# Exploring a minibinder against an SRPBCC family protein

The surface this minibinder covers on its target, an SRPBCC family protein, is made mostly of β-strands. It offers a stretch of nonpolar side chains along with several charged ones, and nearby loops and a helix complete the site.

Target sequence: MTNEVIAESTAEATIHAPLASIDLTEWVFTLTDSEYQACSKNHIAAAATLTPEGKRMSINVEHVGNLMIQHYVEDVAERSRCRLVSLSDSIGPDIGSRVKIVVIWSFTAEAIDADTTRFINSVEVRTAPGYLEALEKRGVPFAKASEFAQQALTAHNAEETPLFAKDIEHKARAMQWR

Starting binder, 63 residues: MKESEVEEIVKEIVEILQEAFEETGGISPKDYYKLLNSILEAVEEYLKEKGVDVDLRERLKRR

In silico complex, binder last:
């Protein structure tokens, strides 16, 4: 069985800049390796590239419970709404613990007033082929794996969201995206 | 830690990045090695937490 939700989390932060000055899609695909690392102690490395078809991709290495190697490909690419989908590698501390999972990373920006914007950062983690079989082989109940992933995701989502918002705010106020 | 286990870890990480490369229009050599070294370092820290002190990045240089 595939395509089940393992964990999901949403966090919000305030950007002190007008909605019109913000471009979330350009933000995420121009976030540098050092800027990515500054937005969480668990952000290890980032690189931007393209798929062979020309869609934008952000490769992210981060620790969210397990070590995660994300290949975020643009799915929705608008100024105030961005959705990225990744078939990610999840590596636990045990040898041979590598498993694929699907990670959907979404963020939106909504005006609060003329000078202030609500930033909403959402992550949804779902099973991919082989995930449930890997749990079974290791004797790990899905509910336990889900609980572990949920706790890690919630903490990471809460940590990174205000730091992402601060980076967006800085760049918006510097007129990076007009 | 056994040499075969170290070799398996390095092989797995290289495979992860080769898969990423196949899904892209290309990754610069600089970005490729940065990602690889970052992943190896993170795995070294995992192993260190389990009491295993191994230098995967040095092992990679021998490949």
């Amino acid at each position: 069985m595939t395509n089940e939700v393992i964990a999901e989390s949403t966090a919000e932060a305030t950007i002190h800049a007008p909605l019109a000055s913000i471009d979330l899609t350009e933000w995420v695909f121009t976030l540098t390796d050092s800027e990515y690392q500054a937005c969480s102690k668990n952000h290890i490395a980032a690189a931007a590239t393209l798929t062979p078809e020309g869609k934008r991709m952000s490769i992210n290495v981060e620790h969210v419970g397990n070590l995660m190697i994300q290949h975020y490909v643009e799915d929705v690419a608008e100024r105030s709404r961005c959705r990225l989908v990744s078939l990610s590698d999840s590596i636990g501390p045990d040898i041979g613990s590598r498993v694929k999972i699907v990670v959907i990373w979404s963020f939106t920006a909504e005006a609060i007033d003329a000078d202030t914007t609500r930033f909403i950062n959402s992550v949804e983690v779902r099973t991919a082929p082989g995930y449930l079989e890997a749990l079974e082989k290791r004797g790990v109940p899905f509910a336990k794996a889900s609980e572990f992933a949920q706790q890690a995701l919630t903490a990471h989502n809460a940590e990174e969201t205000p730091l992402f918002a601060k980076d967006i705010e800085h760049k918006a106020r510097a007129m990076q995206w007009r | 830690m056994k040499e075969s286990e170290v070799e398996e870890i390095v092989k797995e990480i290289v495979e992860i990045l080769q898969e990423a490369f196949e899904e892209t229009g290309g990754i610069s050599p600089k970005d490729y090695y940065k990602l690889l070294n970052s992943i190896l370092e993170a795995v070294e820290e995992y192993l260190k937490e389990k009491g295993v002190d191994v230098d995967l990045r040095e092992r990679l240089k021998r490949r």

The binder meets this surface with two helices and the loop between them. Each mutant is compared with the reference, meaning the best design so far. All structures here are generated by a model, and the effects on binding are predicted by scoring them, with nothing measured.

## K34Q

What happens when K34, in the binder's second helix, becomes glutamine? The mutant comes out behind in the prediction. The lysine forms a salt bridge with target D33, which a neutral amide cannot reproduce. Losing the charge is a plausible cause, though the mutant cannot be placed reliably enough to read its contacts.

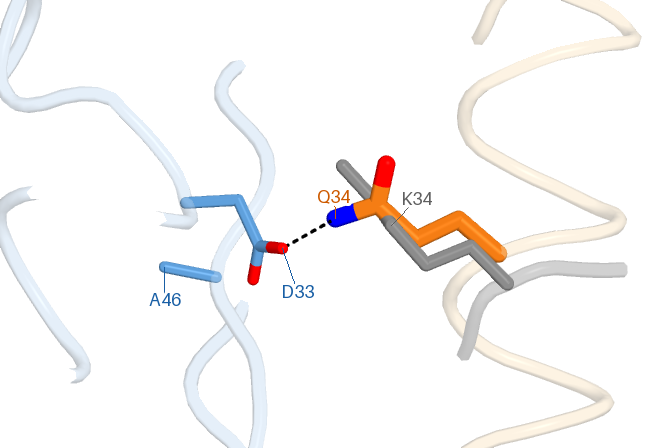
K34Q beside target D33 and A46, with the old side chain gray, the new one orange and target residues blue. Here and below, any dashes link polar atoms that lie close in one sampled model; the description keeps to bonds found in a majority of the models.

## I39L

Can leucine stand in for its isomer at position 39 of the second helix? The change is predicted to impair binding. Isoleucine rests against target V61 and I69, while the leucine mutant's position on the target is uncertain. Both side chains are hydrophobic, so the difference may lie in where they branch.

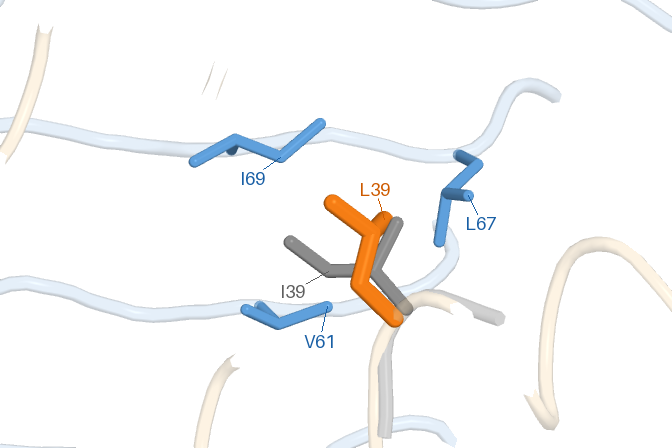
I39L with target V61, L67 and I69.

## K50P

How does proline fare in place of K50, further along the same helix? It underperforms in silico. The lysine touches P93 in a target loop, and no dependable arrangement emerges for the mutant. Proline lacks the backbone hydrogen that a helix uses for hydrogen bonding, so it may disturb the binder's own shape.

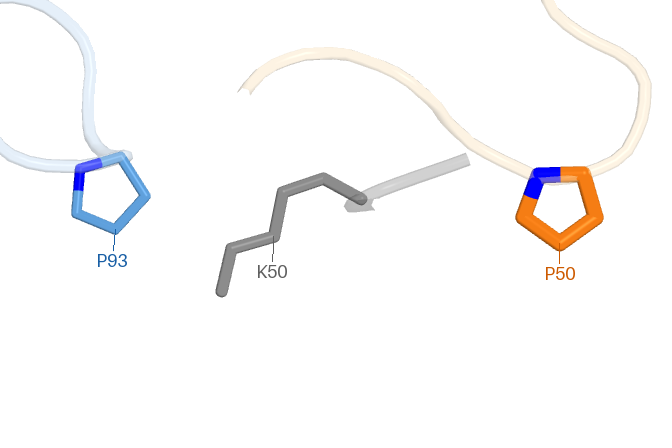
K50P, laid onto the earlier design's pose, near target P93.

## A20V

What does valine do in place of A20, in the binder's first helix? It comes out far ahead in the prediction, and this mutant becomes the reference. Alanine contacts target H71, whereas valine only grazes I59, I69 and H71. Elsewhere, binder E15 gains a salt bridge with target R98, while some contacts disappear, including the hydrogen bond from binder G26 to target T49.

A larger nonpolar group may fill the space over the strands better, but such light contacts do not fully explain so large a gain.

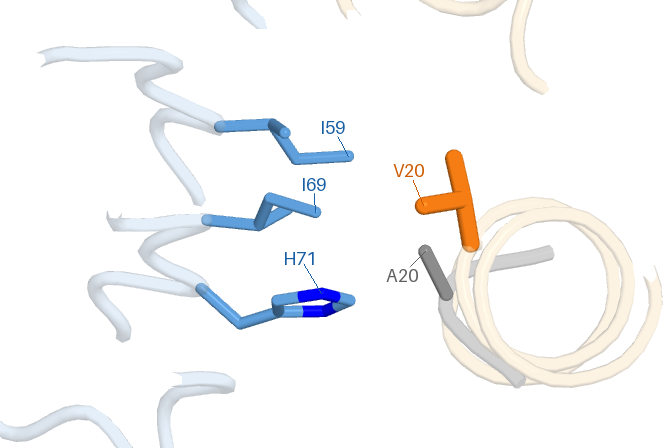
A20V with target I59, I69 and H71.

## I16A

Does shortening I16, in the first helix, to alanine matter? The change is predicted to be harmless but no help, so the reference stays. Isoleucine lies against target I69, I91 and R98, and alanine meets only D89. New contacts elsewhere, including binder I13 with target L67 and binder V20 with target I59, may offset the loss.

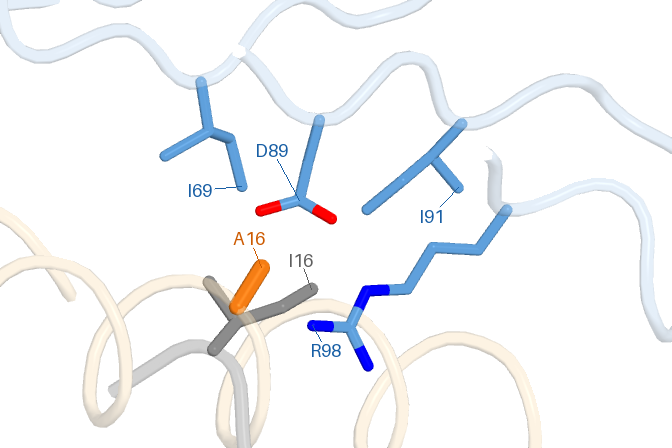
I16A among target I69, D89, I91 and R98.

## E12V

What if E12, a turn earlier in that helix, becomes valine? The mutant is far inferior by the score. Glutamate contacts target G96 and R98, and valine keeps only R98. A short, branched hydrocarbon probably makes a poor neighbour for an arginine and polar backbone, since it offers neither charge nor hydrogen bonds.

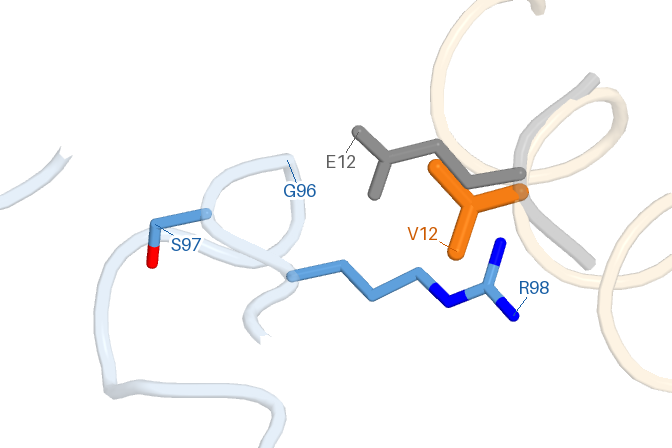
E12V next to target G96, S97 and R98.

## L35W

How does tryptophan compare with L35 in the second helix? It is predicted to impair binding severely. Leucine sits against target A47 and I59, a nonpolar patch on the strands. The model finds no trustworthy placement for the mutant, which suggests, without showing it, that the rigid double ring is too bulky here.

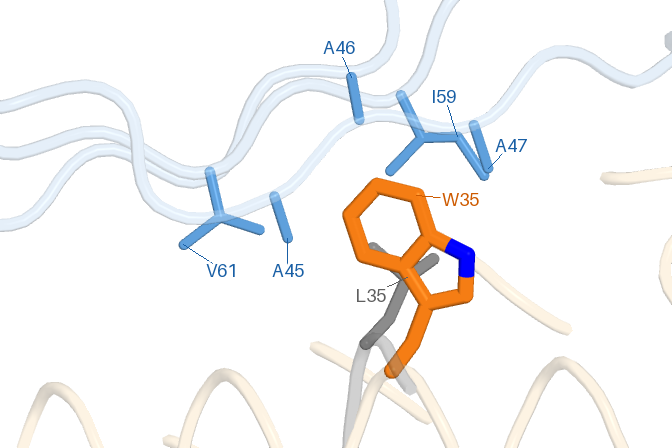
L35W with target A45, A46, A47, I59 and V61.

## I39Y

Would tyrosine suit binder position 39? This change is predicted to be harmful. Tyrosine retains isoleucine's contacts with target V61 and I69 and adds L67, and other binder residues gain contacts too. Those additions do not explain the result. The large ring may fit awkwardly, and touching more of the target need not make a better design.

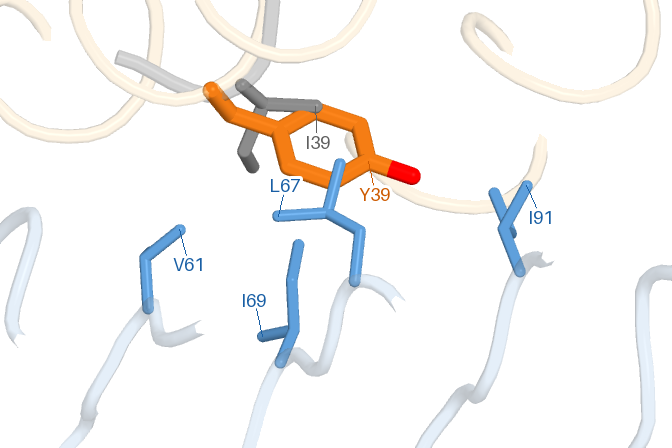
I39Y among target V61, L67, I69 and I91.

## E12Q

What about glutamine at binder position 12? It finishes about level with the reference in the prediction and is not carried forward. Where glutamate leans on target G96 and R98, glutamine hydrogen-bonds to their backbone and lies against S97 and R98. Taken with valine's result, this suggests that length and polarity matter more here than negative charge.

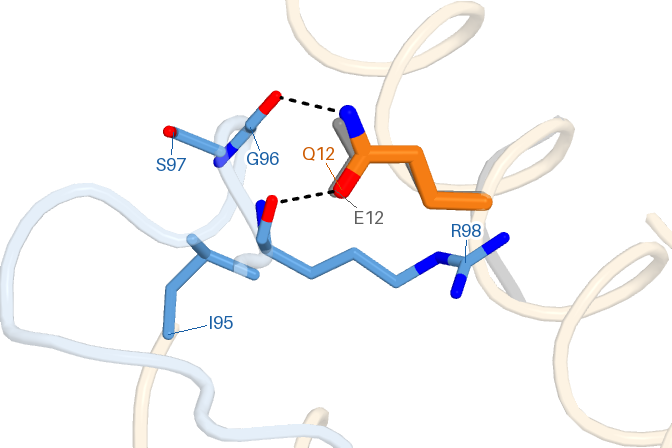
E12Q alongside target I95, G96, S97 and R98.

## K34R

What follows from replacing binder K34 with arginine? The mutant outperforms the reference in silico and takes its place, carrying A20V+K34R. Like lysine in the previous reference, arginine forms a salt bridge with target D33 and a hydrogen bond to the backbone of A46. Binder I16, V20 and T24 pick up contacts with target D89, I59 and M57 respectively, while binder E15 loses its salt bridge.

Given glutamine's result, positive charge seems important, and arginine's broad charged group may engage the same partners with better geometry.

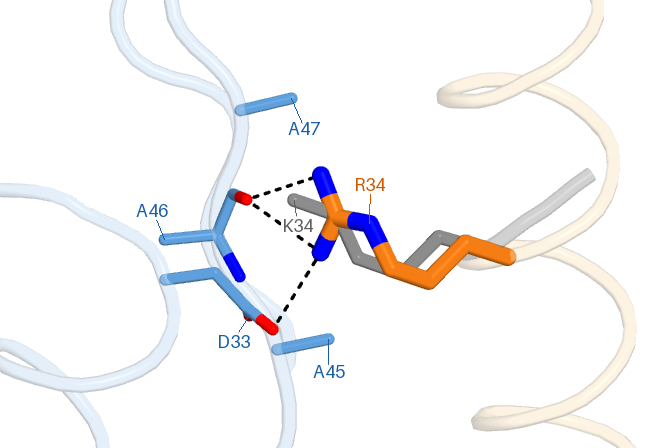
K34R with target D33, A45, A46 and A47.

## I39T

How does threonine do at binder position 39? It is predicted to improve binding, and the reference becomes A20V+K34R+I39T. Threonine keeps the contact with target V61 and gives up I69. Nearby, binder L35 gains target A46, and binder A42 moves from target L67 to I44.

Threonine branches at its first side-chain carbon, as isoleucine does and leucine and tyrosine do not. A smaller version of that shape may let the helix settle more comfortably on the strands.

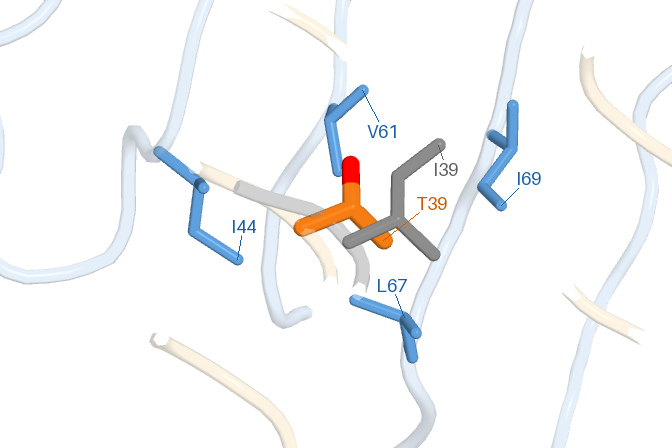
I39T near target I44, V61, L67 and I69.

## I16Q

Can glutamine take over from I16 in the first helix? The mutant falls far behind in the prediction. Both residues contact target I69, D89, I91 and R98, though binder E12 loses touch with R98 in the mutant. With the partners unchanged, chemistry is the likelier cause: a polar amide beside the target's isoleucines may shed water without gaining hydrogen bonds in return.

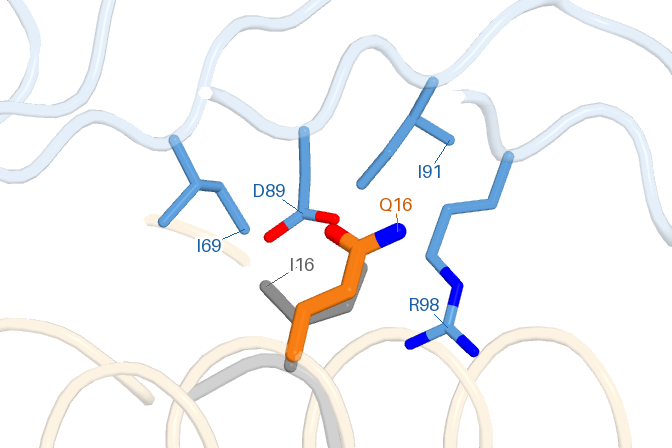
I16Q with target I69, D89, I91 and R98.

## I16A with A20V+K34R+I39T

What does alanine do at binder position 16 in the current reference? It is again roughly equal by the score, and isoleucine stays. Alanine holds on to target I69 and D89 but loses I91 and R98. Binder I13 and L17 gain contacts with target L67 and I69 respectively, so neighbours may compensate for a small nonpolar residue here.

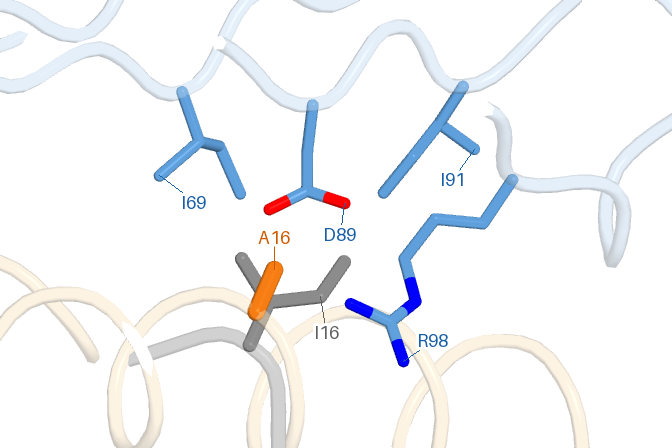
I16A beside target I69, D89, I91 and R98.

## E23R

Does reversing the charge of E23, at the end of the first helix, make a difference? The mutant performs much like the reference in silico and is not kept. Glutamate and arginine both rest on target H71, suggesting that this contact depends little on the sign of the charge.

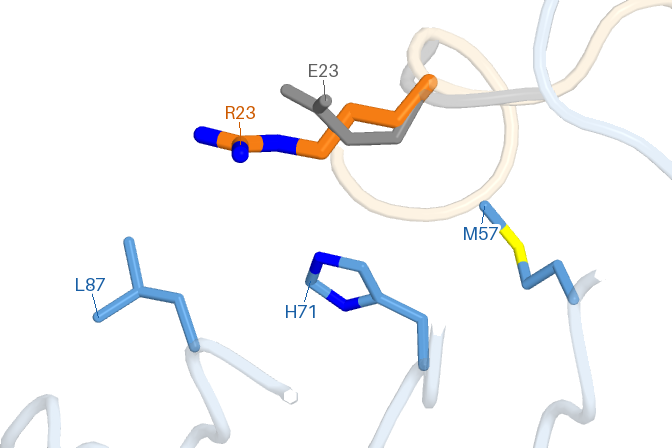
E23R with target M57, H71 and L87.

## E15D

What if E15, in the first helix, is shortened to aspartate? Predicted binding is essentially unchanged, and the reference stands. Glutamate only brushes target R98, and aspartate makes no lasting contact with the target, so there seems to be little to lose.

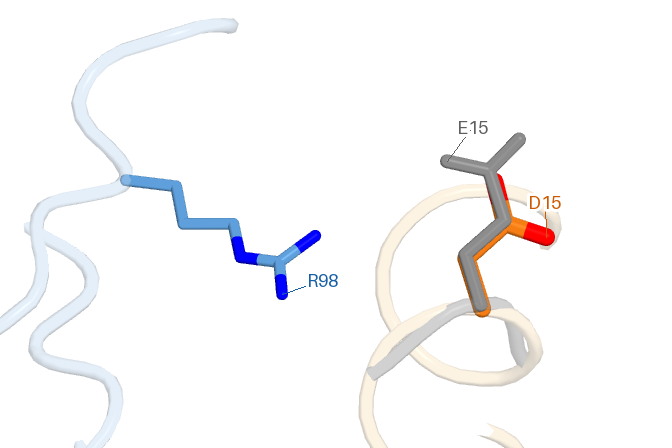
E15D and target R98.

## What this target wants from a binder

The best design overall is A20V+K34R+I39T. It comes out far ahead of the start in the prediction, and its interface is modelled with confidence.

Final binder sequence: MKESEVEEIVKEIVEILQEVFEETGGISPKDYYRLLNSTLEAVEEYLKEKGVDVDLRERLKRR

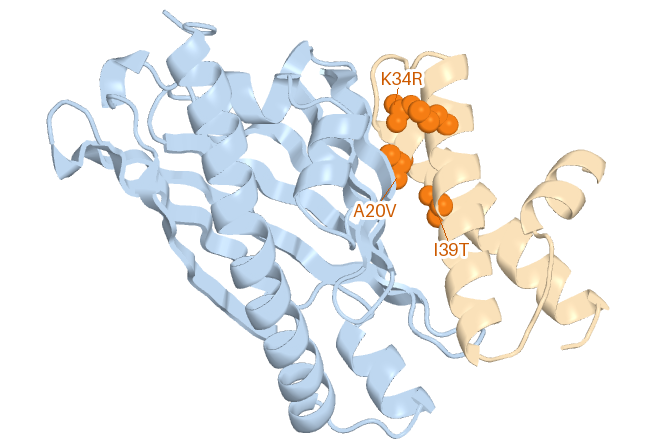
The final complex, with the target pale blue, the binder pale orange and the side chains that differ from the start as orange spheres.

Over the target's strands, the predictions favor nonpolar side chains of moderate size: binder V20 against target I59 and H71, and binder L35 against A45, A46, A47 and I59. Binder position 16 accepts isoleucine or alanine. Position 39, over target V61, does best with compact, branched threonine among the residues tried.

Around this core, they favor a positive charge at binder position 34, preferably arginine, facing target D33, and a long polar residue at position 12 beside target R98. Binder positions 15 and 23 tolerate the changes tried. The final model also has salt bridges from binder E19 to target R98 and K100, and backbone hydrogen bonds from binder G25 and G26 to target L50 and T49, though no mutant tests these positions.

The predictions argue against glutamine at binder positions 16 and 34, valine at 12, tryptophan at 35, leucine or tyrosine at 39, and proline at 50.